Mutational analysis of a nanobody designed against a Mycobacteriales receiver domain

The target was a cyclic-phosphate processing receiver domain-containing protein from Mycobacteriales, possibly represented by a single domain. Its site comprised a strand, a neighbouring helix and loops near the N-terminus. Every structure was predicted and every binding outcome inferred from those models, with nothing measured.

Target sequence: MAPDVVGNRLKFSGRSAPVPVLSPPMKLFVDDLRDPPDTTWTVVRTSAEALEILRSGVLVTDLSLDHDLGGDDTSRPVVLYLAEYGGWPAIVRVHSANPVGIEWLTGMVERYGPGVSR

Starting nanobody sequence: QVQLVESGGGLVQPGGSLRLSCAASGFDLDGYNVAWFRQAPGKEREGVSWLLVNGAFTTYVDSVKDRFTISRHNANNTVYLQMNMLKPEDTAIYYCAASRTNSLRAPQSKFDYWGQGTQVTVSS

Modelled complex:
Amino acid sequence: MAPDVVGNRLKFSGRSAPVPVLSPPMKLFVDDLRDPPDTTWTVVRTSAEALEILRSGVLVTDLSLDHDLGGDDTSRPVVLYLAEYGGWPAIVRVHSANPVGIEWLTGMVERYGPGVSR
Amino acid sequence: QVQLVESGGGLVQPGGSLRLSCAASGFDLDGYNVAWFRQAPGKEREGVSWLLVNGAFTTYVDSVKDRFTISRHNANNTVYLQMNMLKPEDTAIYYCAASRTNSLRAPQSKFDYWGQGTQVTVSS
């Protein structure tokens, strides 16, 4: 059963009572090059795109982070945003190959977030 | 038998509104990232609006933000683009496209299914 969509809102059919229309929960994969393991993930390619999602109020249940996002971009602003404002996804993973990036991301998620899942 | 068909284009005055339709047959749009692209004369095709798989998120190119709204009506397997406050620079052929790729603002190279296009002309 798939609801109608109007902008960033789901609309379920039925008129017996108004139901608030919210975005469905999201699994967010942050990586400039690689694709996620399956199609249940939404992919963003930059820190700015990830922040667009997080600031929108969409419920993000899973977050998987690469560190290096091309050029000078990294996922550090995403983690800093969450450390500042909260709203951590319940499940956070790090999938980077950069050992310094892994240590930084993991340290922040452990210190301020739910810890890193595997 | 997989087909996307756009309709609703036409001539409209600046400040006017149009609603484009993209009807799908042979598959359910619900399972696809659906996007509108446009190509103005002498320009490269550009993304306009994206509706992620299962309606998880919608996004827009900055130039149409707050003027255009993408929506999906599942009963008729159709995606719409409501275009308000139209400007001459919105003049283009508008294309509907679908992809199984679930990336935000996916580029045209990620889309496998395309409609034929519908002309929108904004002119006094």

Numbering was sequential along each chain, not by an antibody scheme. The site included target Thr42 to Val44 on the strand, Glu49, Glu52, Ile53 and Ser56 on the helix, and Ser23 to Met26 nearby. All mutations were in the nanobody. Each candidate was compared with the reference, the best design so far, which was initially the starting sequence.

Leu104 to Gly, in CDR3, was predicted to impair binding severely. The leucine had packed against target Val44, Glu49 and Ile53 while its backbone hydrogen-bonded to that of Val43. The candidate could not be placed reliably, plausibly because glycine left this largely hydrophobic patch uncovered and loosened the loop.

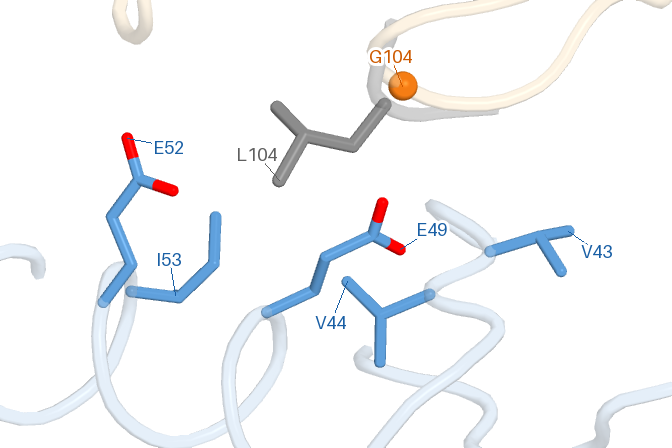
Leu104 to Gly, overlaid on the reference pose near target Val43, Val44 and Ile53, with the old side chain gray, the new orange and target residues blue. Each close-up shows one of several predicted models, with close polar atoms joined by dashes; the description keeps to bonds found in a majority of the models.

Asn102 to Ile with Arg105 to Thr, both in CDR3, was predicted to impair binding greatly. Asn102 had hydrogen-bonded to target Thr42 and the backbones of Trp41 and Val43, and Arg105 had formed a salt bridge with target Glu52. Isoleucine offered no polar side chain and threonine no charge. No dependable pose emerged, and the effects could not be separated.

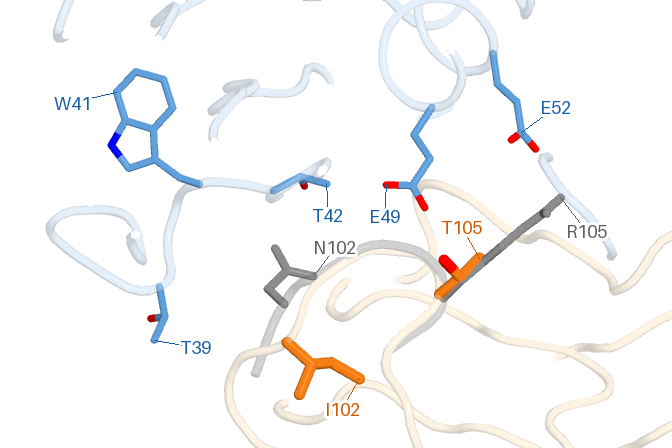
Asn102 to Ile and Arg105 to Thr, overlaid on the reference pose near target Trp41, Thr42 and Glu52.

Ala56 to Asp, in CDR2, was predicted to leave binding essentially unchanged. Both residues only grazed target Ser23 and Pro24, suggesting room for a charge at this margin. The pose shifted and nearby hydrogen bonds rearranged without net benefit, so the reference was retained.

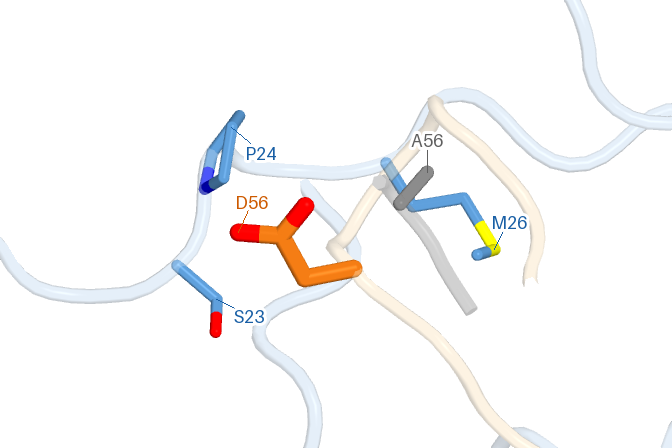
Ala56 to Asp beside target Ser23, Pro24 and Met26.

With Phe57 to Asp, also in CDR2, a large impairment of binding was predicted. The ring had rested on target Met26, Glu52, Ile53, Ser56 and Val58. Aspartate gave no reliable complex, and a small anion probably suited neither the nonpolar surface nor the neighbouring glutamate.

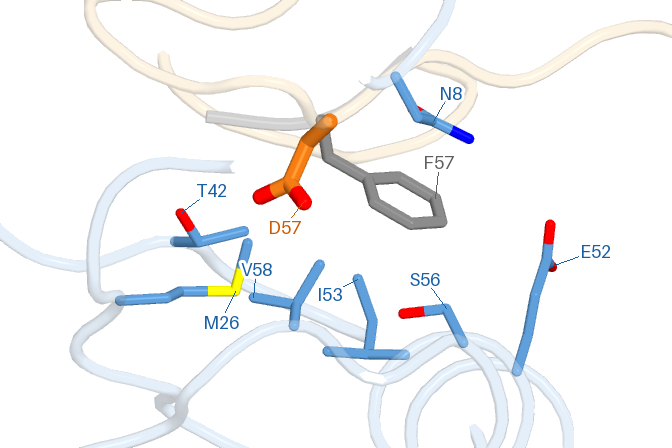
Phe57 to Asp, overlaid on the reference pose near target Met26, Glu52, Ile53 and Val58.

Asn54 to Ala, in CDR2, was predicted to improve binding. Asparagine had only brushed target Pro24, whereas alanine packed against target Met26 in a shifted pose. Nanobody Val53 and the Gly55 backbone engaged target Pro24, although Asn102 lost hydrogen bonds to target Trp41 and Thr42. The smaller residue may have let CDR2 settle closer. This candidate became the reference.

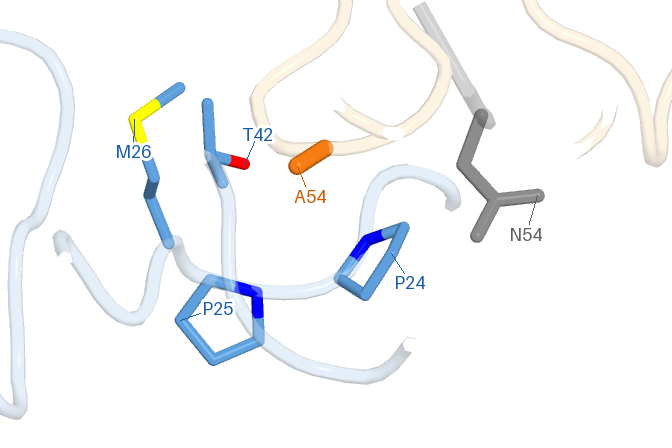
Asn54 to Ala near target Pro24 and Met26, with the previous nanobody overlaid on the new pose.

Ser103 to Ile, in CDR3, was predicted to improve binding greatly. Serine had scarcely reached target Val43, but isoleucine packed against it, and nanobody Ala56 gained contact with target Val19. A branched hydrophobic side chain probably covered the valine better and favoured an extended backbone alongside the target strand. The mutation was carried forward with Ala54.

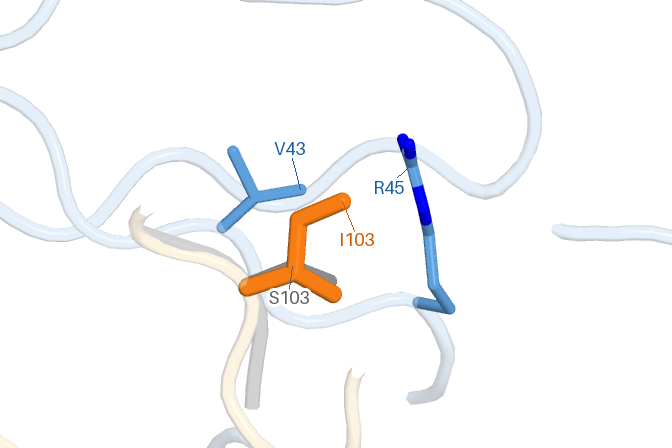
Ser103 to Ile beside target Val43 and Arg45.

Phe57 to Pro was predicted to impair binding. Proline kept contact with target Ile53 and Ser56 but not Glu52 or Val58, and the flanking Gly55 and Thr58 lost backbone hydrogen bonds to the target. Its small, constrained ring may have reshaped CDR2, and salt bridges gained elsewhere did not compensate.

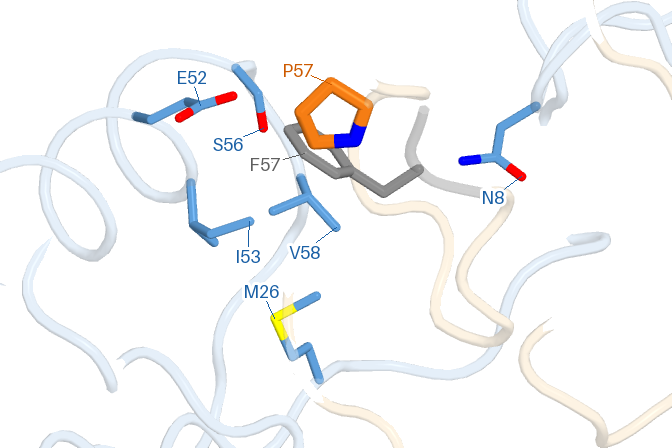
Phe57 to Pro near target Glu52, Ile53, Ser56 and Val58.

Together, Gly55 to Gln in CDR2 and Ser99 to Thr in CDR3 were predicted to improve binding. Glycine had bonded to target Pro24 through its backbone. Glutamine packed against target Ser23 and Met26 and hydrogen-bonded to the backbones of Pro24 and Pro25, though nanobody Ala54 and Phe57 gave up some packing. Position 99 made no stable target contact with either residue. Gln55 was therefore the likelier contributor, but neither mutation was tested alone. Both entered the reference.

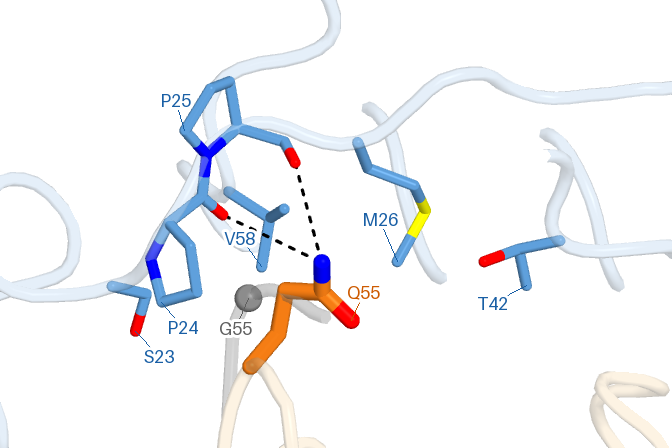
Gly55 to Gln beside target Ser23, Pro24, Pro25 and Met26.

For Leu104 to Ile, impaired binding was predicted. Isoleucine preserved the backbone bond to target Val43 and the packing on Val44, Glu49 and Ile53, while nanobody Gln55 lost contact with target Ser23. The contacts did not clearly explain the result, though branching closer to the backbone may have fitted less well.

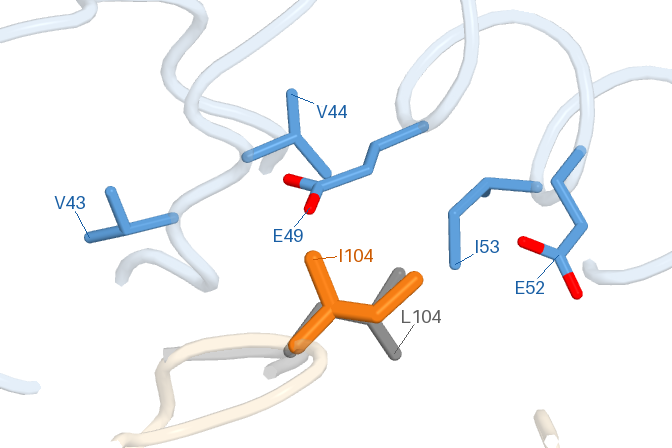
Leu104 to Ile among target Val43, Val44, Glu49 and Ile53.

Thr58 to Val in CDR2, combined with Leu104 to Gly, was predicted to impair binding severely. Thr58 had made only marginal contact with target Glu52, whereas Leu104 had bridged the target strand and helix. The model gave no trustworthy pose. Gly104 alone had done the same earlier, so little could be inferred about Val58.

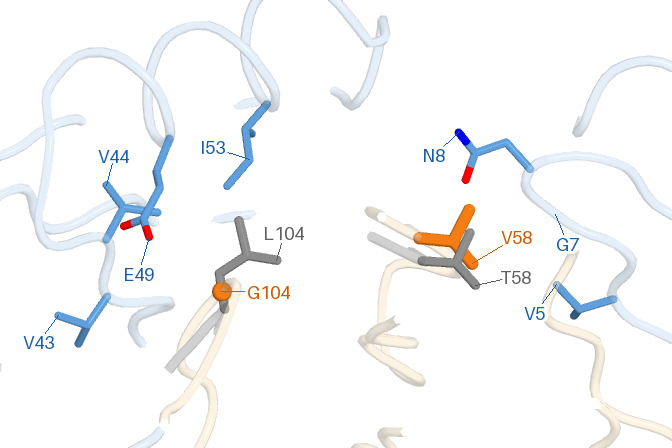
Thr58 to Val and Leu104 to Gly, with target Gly7, Asn8, Val44 and Ile53.

Thr59 to Lys, in CDR2, was predicted to impair binding greatly. Lysine replaced the threonine's hydrogen bond to target Glu52 with a salt bridge, but nanobody Arg105 lost its own bridge to Glu52 and its packing on target Glu49. The positive side chains apparently competed for the same carboxylate.

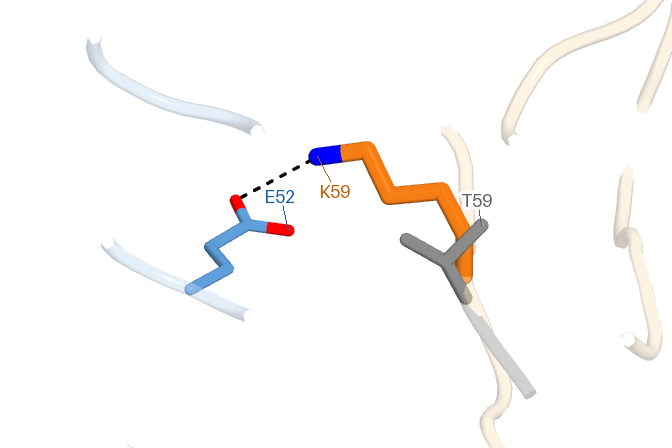
Thr59 to Lys beside target Glu52.

Arg105 to Gln was predicted to impair binding sharply. Arginine had lain against target Glu49 and paired with Glu52, whereas the shorter, neutral glutamine only skimmed Glu49. Nanobody Gln55 also lost contacts with target Ser23 and Pro24. The acidic helix face thus appeared to favour a long cation from this position.

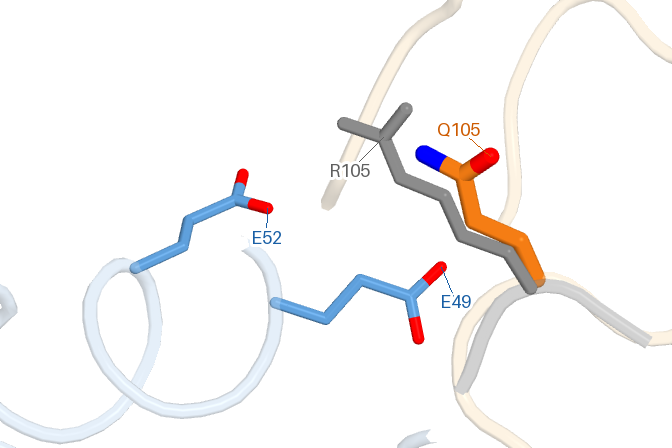
Arg105 to Gln near target Glu49 and Glu52.

Combining Ala54 to Val with Leu104 to Asn was predicted to impair binding greatly. Valine packed on target Pro24, which alanine had hardly reached. Asparagine kept the backbone bond to target Val43 but lost the packing on Val44, Glu49 and Ile53, and nanobody Thr59 released target Glu52. The other substitutions at 104 pointed to asparagine as the likelier cause, although it was not isolated.

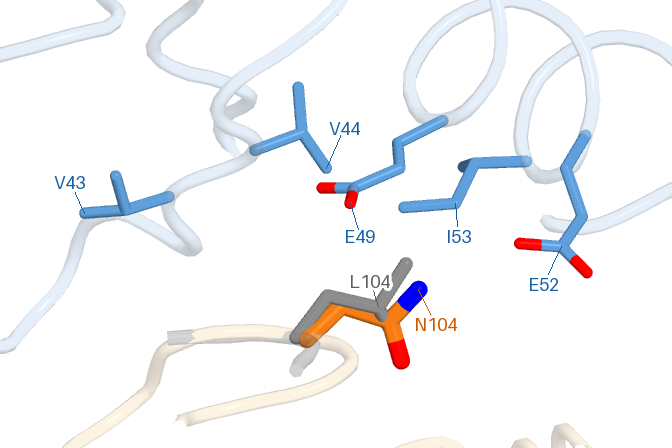
Leu104 to Asn near target Val43, Val44, Glu49 and Ile53.

Gln55 to Met was predicted to impair binding. Methionine packed against target Pro24 and Met26 but lacked glutamine's hydrogen bonds to the Pro24 and Pro25 backbone and its contact with Ser23. Since the side chains were similar in size, the amide probably mattered more than bulk.

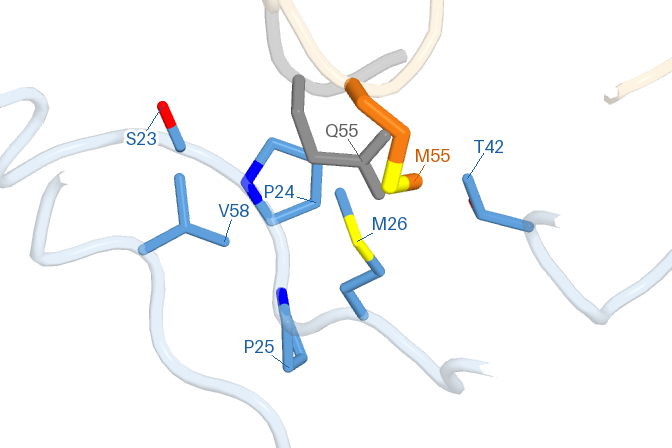
Gln55 to Met beside target Ser23, Pro24, Pro25 and Met26.

For Ile103 to Ala with Leu104 to Glu, the prediction was severely impaired binding. The original pair had covered target Val43, Val44 and Ile53, and the candidate had no well-defined placement. Alanine shortened a hydrophobic side chain while glutamate put negative charge near target Glu49 and Glu52, and either could have contributed.

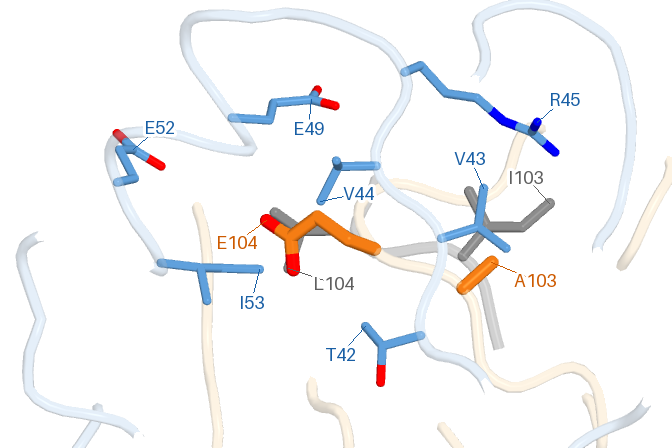
Ile103 to Ala and Leu104 to Glu, with target Val43, Val44, Glu49 and Ile53.

Leu52 to Phe with Phe57 to Leu, both in CDR2, was predicted to impair binding greatly. Phe52 packed on target Thr42, which leucine had only grazed. Leu57 kept target Ile53 and reached Val58 but lost Glu52 and Ser56. Nanobody Gln55 and Thr59 also lost hydrogen bonds, suggesting that the redistributed bulk disturbed the loop, though neither mutation could be singled out.

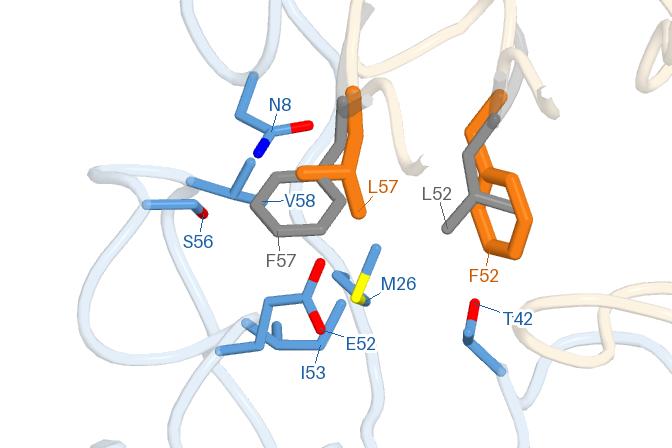
Leu52 to Phe and Phe57 to Leu near target Thr42, Glu52, Ile53 and Ser56.

The best design carried Asn54 to Ala, Gly55 to Gln, Ser99 to Thr and Ser103 to Ile. It was predicted to bind far better than the starting nanobody, with a confidently modelled interface.

Final nanobody sequence: QVQLVESGGGLVQPGGSLRLSCAASGFDLDGYNVAWFRQAPGKEREGVSWLLVAQAFTTYVDSVKDRFTISRHNANNTVYLQMNMLKPEDTAIYYCAATRTNILRAPQSKFDYWGQGTQVTVSS

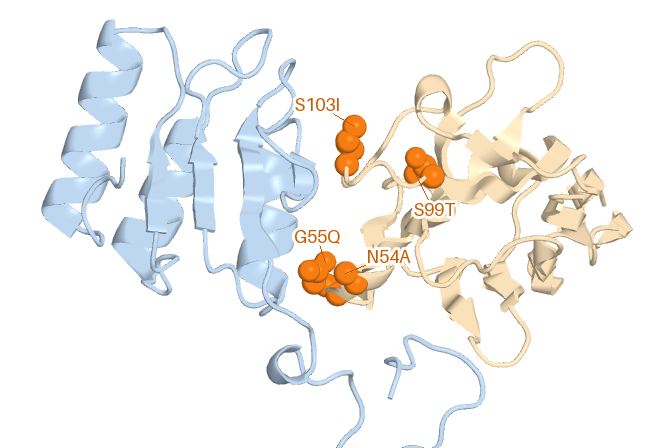
The final complex, with the target pale blue, the nanobody pale orange and side chains differing from the start as orange spheres.

Overall, the predictions favoured a CDR3 whose backbone paired with target Val43, with Ile103 covering that valine and Leu104 filling the space between target Val44 and Ile53. Asn102 supplied hydrogen bonds to target Trp41 and Thr42 in the final model, but was never varied alone. At the helix, the models preferred aromatic Phe57, a long positive side chain at 105 and neutral Thr59, with the latter two sharing target Glu52. Near target Pro24, they favoured a small residue at 54 and a hydrogen-bonding glutamine at 55. They argued against shrinking Leu104 or Phe57, making either polar or acidic, altering even the branching at 104, neutralising Arg105, or adding a competing cation at 59.